A binder to this site on the DH domain of human A-kinase anchor protein 13 has a mixed surface to cover. The site is helical, with nonpolar side chains lying among amides and charges of both signs, so burying the former means accommodating the latter. The structures and effects described here are all computed predictions, and none has been checked by experiment.

Target sequence: KRQEVIYELMQTEFHHVRTLKIMSGVYSQGMMADLLFEQQMVEKLFPCLDELISIHSQFFQRILERKKESLVDKSEKNFLIKRIGDVLVNQFSGENAERLKKTYGKFCGQHNQSVNYFKDLYAKDKRFQAFVKKKMSSSVVRRLGIPECILLVTQRITKYPVLFQRILQCTKDNEVEQEDLAQSLSLVKDVIGAVDSK

Starting minibinder, 66 residues: SRYRWMRALLRVYRRQPPGKMGQFVEVAEKDLGPRNRARLRRYYERYRRGDPEALDEMERWIDSLQ

Predicted starting complex, target first:
């Protein structure tokens, strides 16, 4: 069903933002505060993190705004999102598309170096090793380690095509929404291709 | 190239649990003509049967579409 796929898009976007915020609030800030790492050193693990957070938080907020606009009277639980294709086109076109290409191009282009830097640091710096073990044991982090965070971020944009296509396939009798969803699918494929070429 | 995104997706889905590969095929086949769609499906069936070379050959073939 269309709403189930839209719900999955929302849930997975929420989890992506949460992953980014763990990288920032737990790992990046903790490394600077507890281990006195300089910003430059932390950016070797997490290039472009603030921009990634900005991009995806804004995207998630626009989806939530559309959900709120779609609530049935007197119920915060019942909603039917009749139009989301315009939100998706906005995210993957124009200035927003250029933000995605630049940011993910850098993050994905450096991801092997970031993982290797983590591995070297973890093996050779006992304070860092203890810090990571402590943070991974916290209930907020739920054993989500730095290499897994990096991997999940590199893969986010490649998860959108199947979601957008399934929403389109479940959209009936709404030509404007169908056109926007088809356009969003083309646009996200273009972003993915541009990032892969870097 | 119009198929660069397809290569990127395949590489990601190869790192996912085996049951997720069907999602890649679902998206990719919509952008392929009948001959290429049939070829993609043959690689997928070989993979499902446990052929360890299927995904490597699929990736090389997709690269050749560039």
């Amino acid at each position: 069903k269309r709403q189930e796929v839209i719900y999955e898009l929302m849930q997975t976007e929420f989890h992506h933002v949460r992953t980014l915020k763990i990288m920032s609030g737990v790992y990046s800030q903790g490394m600077m505060a507890d281990l006195l790492f300089e910003q430059q050193m932390v950016e070797k693990l997490f290039p472009c993190l603030d921009e990634l957070i900005s991009i995806h938080s804004q995207f998630f907020q626009r989806i939530l705004e559309r959900k709120k606009e779609s609530l049935v009277d007197k119920s915060e639980k019942n909603f039917l999102i009749k139009r989301i294709g315009d939100v998706l086109v906005n995210q993957f076109s124009g200035e927003n598309a250029e933000r995605l290409k630049k940011t993910y191009g850098k993050f994905c282009g450096q991801h092997n170096q970031s993982v290797n830097y983590f591995k070297d640091l973890y093996a050779k710096d006992k304070r860092f090793q203890a810090f990571v073990k402590k943070k991974m044991s916290s209930s907020v982090v739920r054993r989500l380690g730095i290499p897994e965070c990096i991997l999940l971020v590199t893969q986010r944009i490649t998860k959108y095509p199947v979601l957008f296509q399934r929403i389109l396939q479940c959209t009936k009798d709404n030509e404007v929404e169908q056109e926007d969803l088809a356009q969003s699918l083309s646009l996200v494929k273009d972003v993915i291709g541009a990032v892969d070429s870097k | 190239s119009r198929y660069r995104w397809m290569r990127a997706l395949l590489r990601v889905y190869r790192r996912q649990p085996p049951g997720k590969m069907g999602q890649f095929v679902e998206v990719a086949e919509k952008d392929l003509g009948p001959r290429n769609r049939a070829r993609l499906r043959r690689y997928y069936e070989r993979y499902r049967r446990g052929d360890p070379e299927a995904l490597d050959e699929m990736e090389r073939w997709i690269d050749s579409l560039q």

Each design is made from the parent, meaning the best design up to that point.

Q to Y at position 16, when placed in the starting binder, shifts predicted binding unfavorably. In helix 1 of the binder, Q16 hydrogen bonds to target Q155 and K159. The tyrosine bonds to K159 and lies against it, but gives up Q155. Losing that amide pairing may be the cost, although contacts also come and go elsewhere. The substitution is dropped.

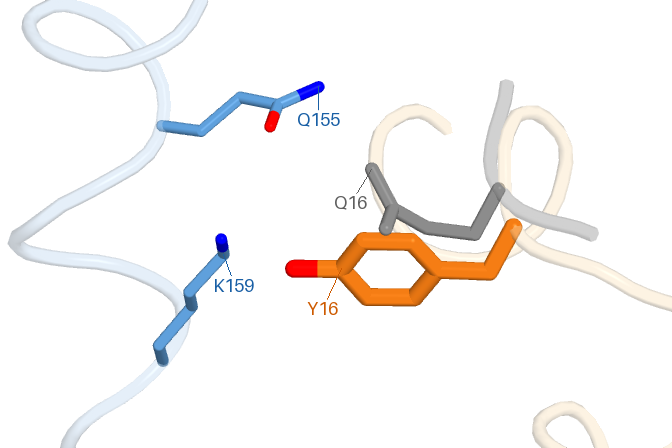
Q to Y at position 16, with the old side chain in gray, the new one in orange, and target Q155 and K159 in blue. Throughout, dashed lines are the polar contacts of just the one model drawn; a bond that most other predictions lack is treated as absent in the text.

The binder carrying R to Q at position 15 slightly outperforms the parent in predicted binding. The arginine, in helix 1, only grazes target L151 and Q155, whereas the glutamine hydrogen bonds to Q155. A shorter, neutral side chain plausibly pairs more easily with that amide. This design becomes the parent.

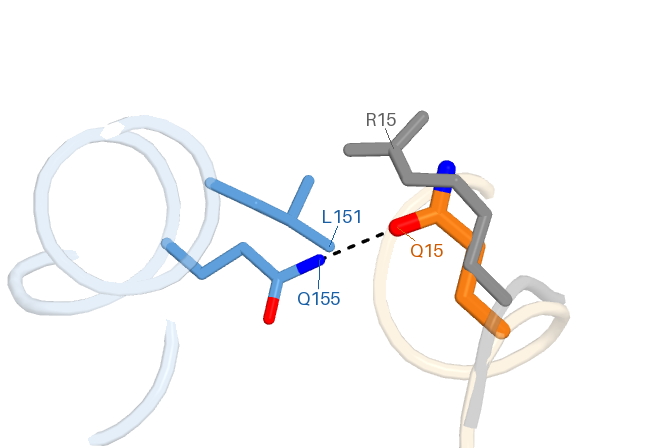
R to Q at position 15, with target L151 and Q155.

Given K to N at position 20, the design is expected to bind about as well as the parent. Neither side chain makes a lasting contact with the target from this loop, which probably explains the indifference. K20 stays.

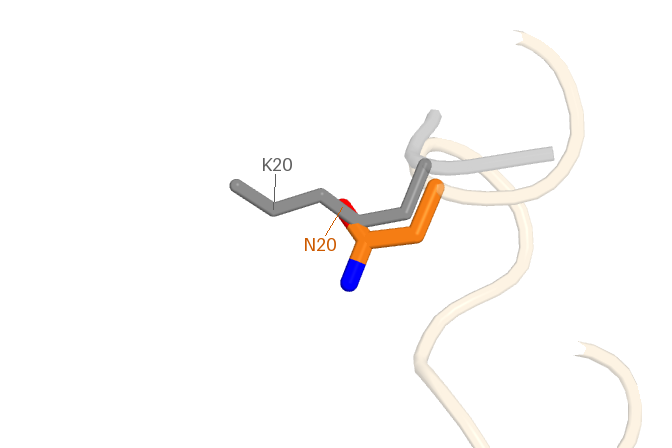
K to N at position 20, with no target residue near enough to draw.

With V to L at position 12, the prediction is slightly better binding. In helix 1, the valine rests on target Q155 and T158, while the longer leucine keeps T158 and reaches C108 instead of Q155. Binder R11 gains a salt bridge to target D196, binder Y13 a hydrogen bond to the backbone of target T158, and binder A8 a contact with target I192, though some other packing is lost. The benefit may therefore come from the whole helix settling differently. L12 is carried forward.

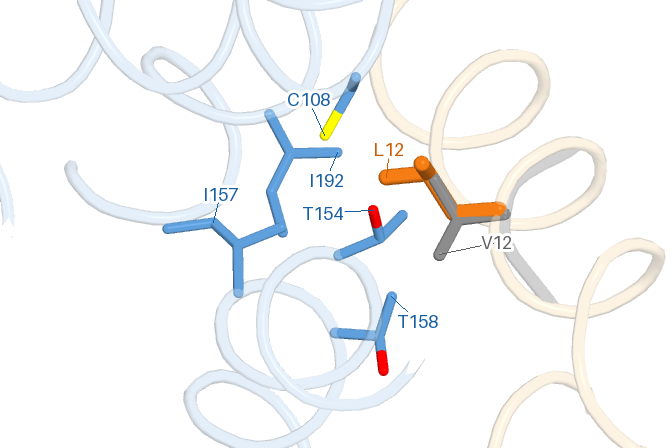
V to L at position 12, with the old binder overlaid on the new pose beside target C108, T154, I157, T158 and I192.

G to D at position 22 counts as neutral for predicted binding. The position is in helix 2, and neither glycine nor aspartate steadily engages the target, so the added charge appears to have no partner there. The parent is unchanged.

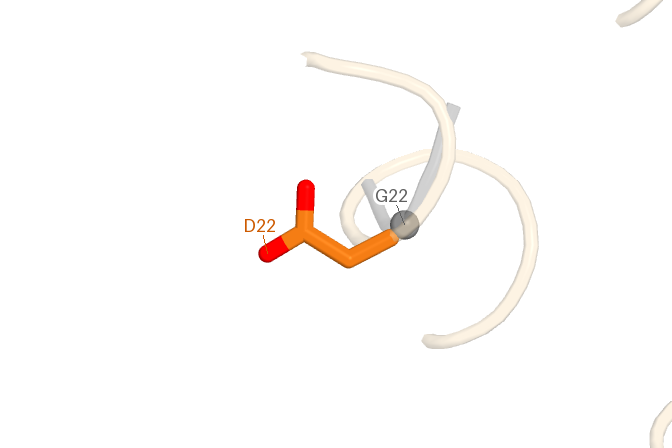
G to D at position 22, with no target residue within drawing range.

Placing Q to P at position 16 in the parent shifts modelled binding slightly for the worse. The glutamine lies against target Q155 and hydrogen bonds to T158 and K159, whereas proline merely brushes L151 and Q155. Binder Q23 also loses its bond to target K159. Proline has no polar side chain to replace these bonds, a likely reason for the decline, and it is not kept.

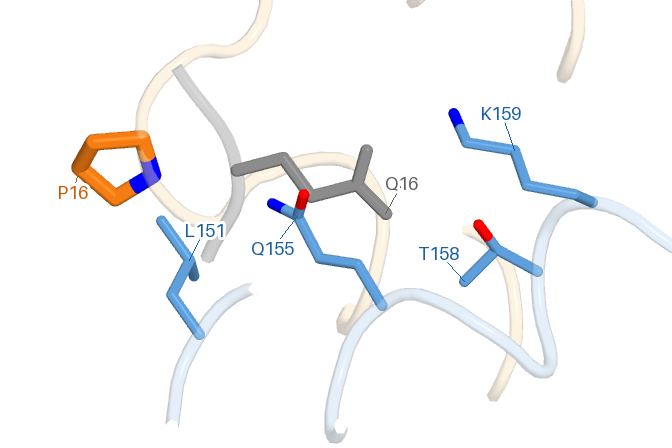
Q to P at position 16, with target L151, Q155, T158 and K159.

A design carrying R to A at position 4, Q to R at position 15, Q to A at position 16 and Q to E at position 23 roughly matches the parent in predicted binding. A4 gives up a hydrogen bond to the backbone of target G193, and A16 gives up those to target T158 and K159. In return, R15 meets target H111, and E23, in helix 2, turns a hydrogen bond with target K159 into a salt bridge. Gains and losses may cancel, and the parent stands.

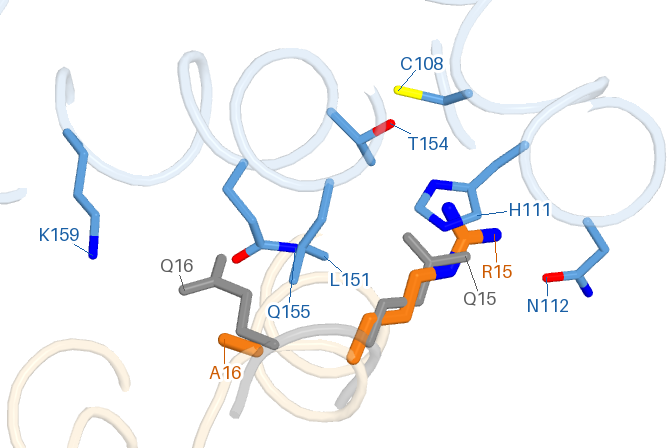
Q to R at position 15 and Q to A at position 16, with target residues including H111, Q155 and K159.

Given W to D at position 5, the design is expected to fall far short of the parent in binding. The tryptophan, early in helix 1, lies against target K189. With aspartate, the binder cannot be placed on the target with confidence, so no new contacts can be trusted. An acid might seem a natural partner for lysine, but the result suggests that a broad ring against the lysine's hydrocarbon stem matters more. W5 is retained.

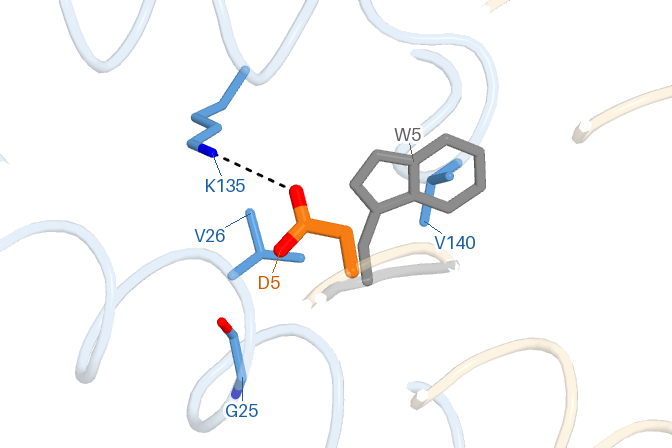
W to D at position 5, with the old binder overlaid on the new pose and target G25, V26, K135 and V140 drawn.

Combine Q to Y at position 16, P to A at position 17, Q to E at position 23 and K to E at position 30, and the prediction is slightly better binding. Y16 now covers target H111, L151 and T154, and its backbone hydrogen bonds to Q155. Loop residue A17 gives up the proline's contact with target L151. In helix 2, E23 forms a salt bridge with target K159 and touches V162, while E30 rests on target Q165 as the lysine did.

Tyrosine sits differently here than it does in the starting binder, so its effect seems to depend on its neighbors. No single substitution can be credited, and all four pass into the new parent.

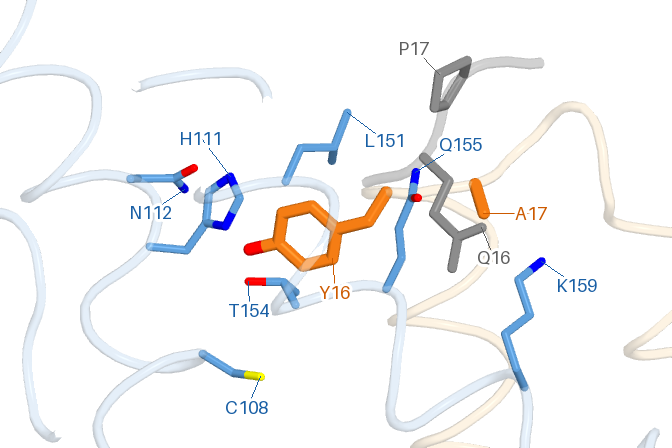
Q to Y at position 16 and P to A at position 17, with target residues including H111, L151, T154 and Q155.

Together, R to L at position 4, Y to T at position 13, Y to T at position 16 and V to Y at position 27 count as a large loss for predicted binding. L4 hardly reaches target G193, and T13 loses the hydrogen bond to the backbone of target T158. T16 keeps its backbone bond to target Q155 but leaves H111. In helix 2, V27 fits against target P161 and V162, whereas Y27 leaves V162 and spreads to Q165, L185 and K189. Binder E26 loses its bonds to target Q165 and R166, perhaps because the bulky ring displaces the helix, though the causes cannot be separated. The set is discarded.

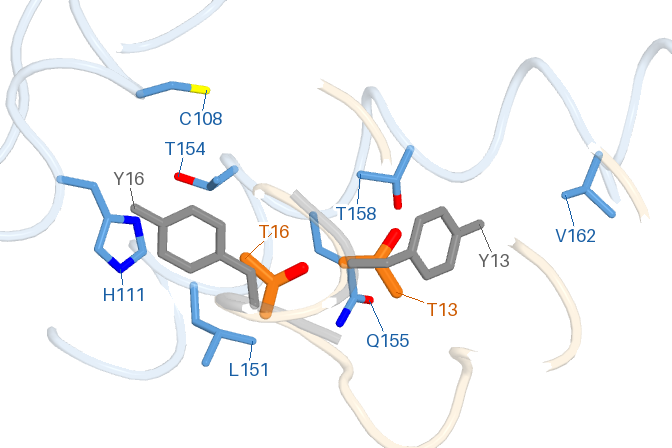
Y to T at positions 16 and 13, with target residues including H111, Q155, T158 and V162.

Y to L at position 16, A to P at position 17, E to K at position 30 and P to E at position 52, when placed in the parent, shift computed binding slightly downward. L16 touches target L151 and Q155 but lacks the tyrosine's backbone hydrogen bond and its reach to H111 and T154, which may account for the dip. P17 regains target L151, K30 keeps target Q165, and loop position 52 has no stable contact either way. The parent stays.

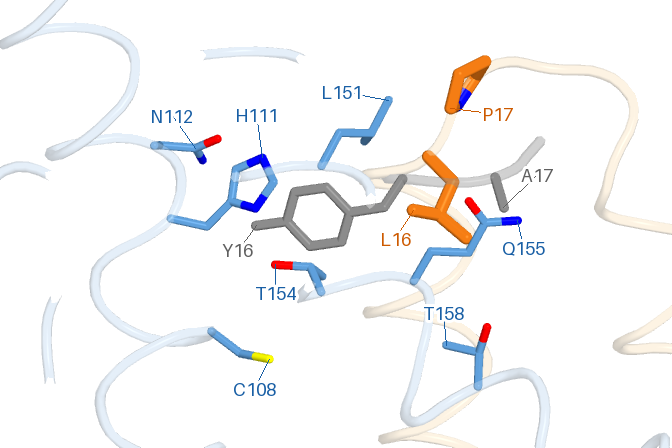
Y to L at position 16 and A to P at position 17, with target residues including H111, L151, T154 and Q155.

The binder carrying Y to P at position 16 underperforms the parent in predicted binding by a wide margin. Proline still meets target H111 and L151, but the contact with T154 and the backbone bond to Q155 disappear, and binder E23 slips off target V162. Proline restricts the main chain and has no amide hydrogen, so the problem may lie in the backbone. It is rejected.

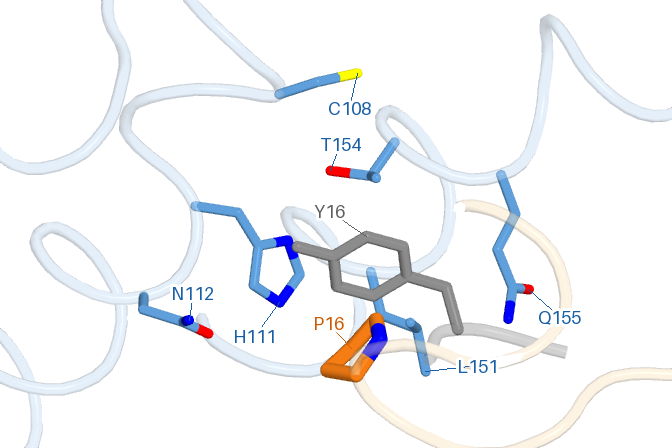
Y to P at position 16, with target C108, H111, N112, L151, T154 and Q155.

Given W to K at position 5, Y to Q at position 16, E to S at position 26 and V to L at position 27, binding is expected to fall far below the parent's. The replaced residues engage target K189, the patch around L151, Q165 and R166, and P161 and V162, respectively. No reliable bound arrangement emerges, so new contacts cannot explain the result. Removing W5 is a plausible cause, since aspartate there has a similar effect alone, but the other changes may contribute. None is kept.

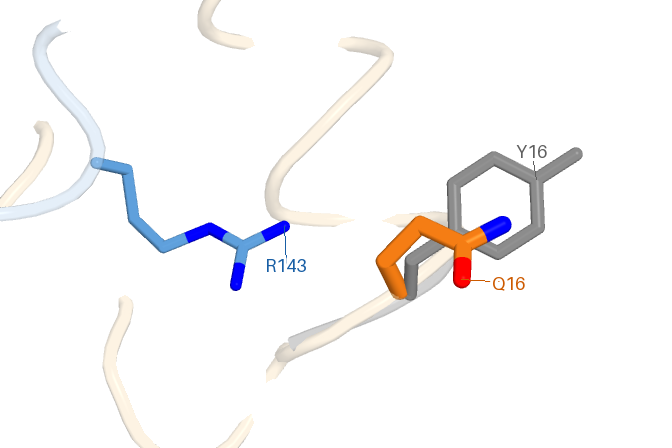
Y to Q at position 16, with the old binder overlaid on the new pose and target R143 drawn.

With R to K at position 2, Y to A at position 16, E to K at position 30 and R to E at position 35, predicted binding is about the same. Positions 2, in a loop, and 35, in helix 3, make no persistent target contact, and K30 still rests on target Q165. A16 loses target H111 but keeps L151, T154 and the backbone bond to Q155. The ring thus looks dispensable, although new hydrogen bonds from binder R4 to target G193 and S197 may compensate. The parent is retained.

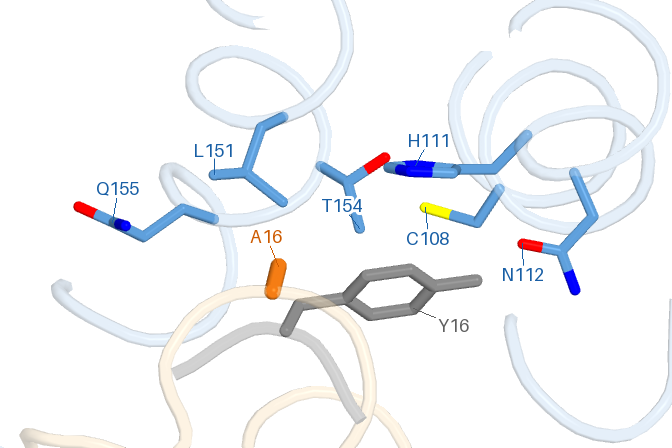
Y to A at position 16, with target C108, H111, N112, L151, T154 and Q155.

The best design overall differs from the start by L12, Q15, Y16, A17, E23 and E30. Three slight gains add up to far better predicted binding, with a confidently modelled interface.

Its sequence: SRYRWMRALLRLYRQYAPGKMGEFVEVAEEDLGPRNRARLRRYYERYRRGDPEALDEMERWIDSLQ

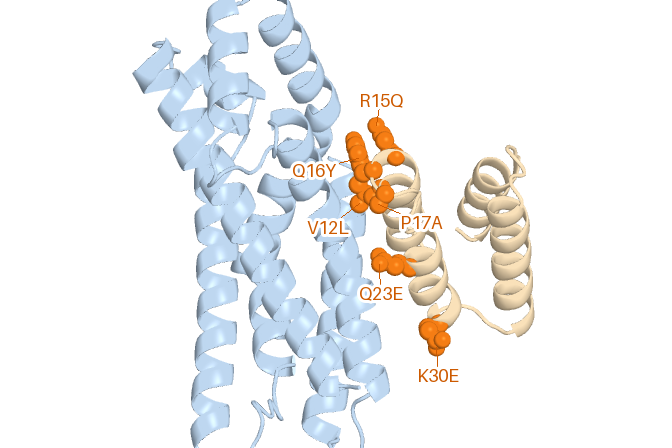
The whole final complex, with the target in pale blue, the binder in pale orange and the side chains that differ from the start as orange spheres.

The predictions favor a binder whose first two helices combine nonpolar packing with matched charges. In helix 1, that means a large aromatic, W5, against target K189, and aliphatic A8, L9 and L12 over target I192 and T158. Binder Y13 bonds to the backbone of target T158, and binder R7 and R11 pair with target D196. In helix 2, compact V27 sits on target P161 and V162, while the binder's acidic E23, E26 and D31 face target K159, R166 and K189.

At binder position 16, tyrosine or alanine can serve in a suitable context, packing near target L151 and T154 with a backbone bond to Q155. Positions 20 and 22 tolerate the polar substitutions tried. The predictions argue against proline at position 16 and a charged residue in place of W5 and, less certainly because the changes come together, against shrinking Y13 or enlarging V27.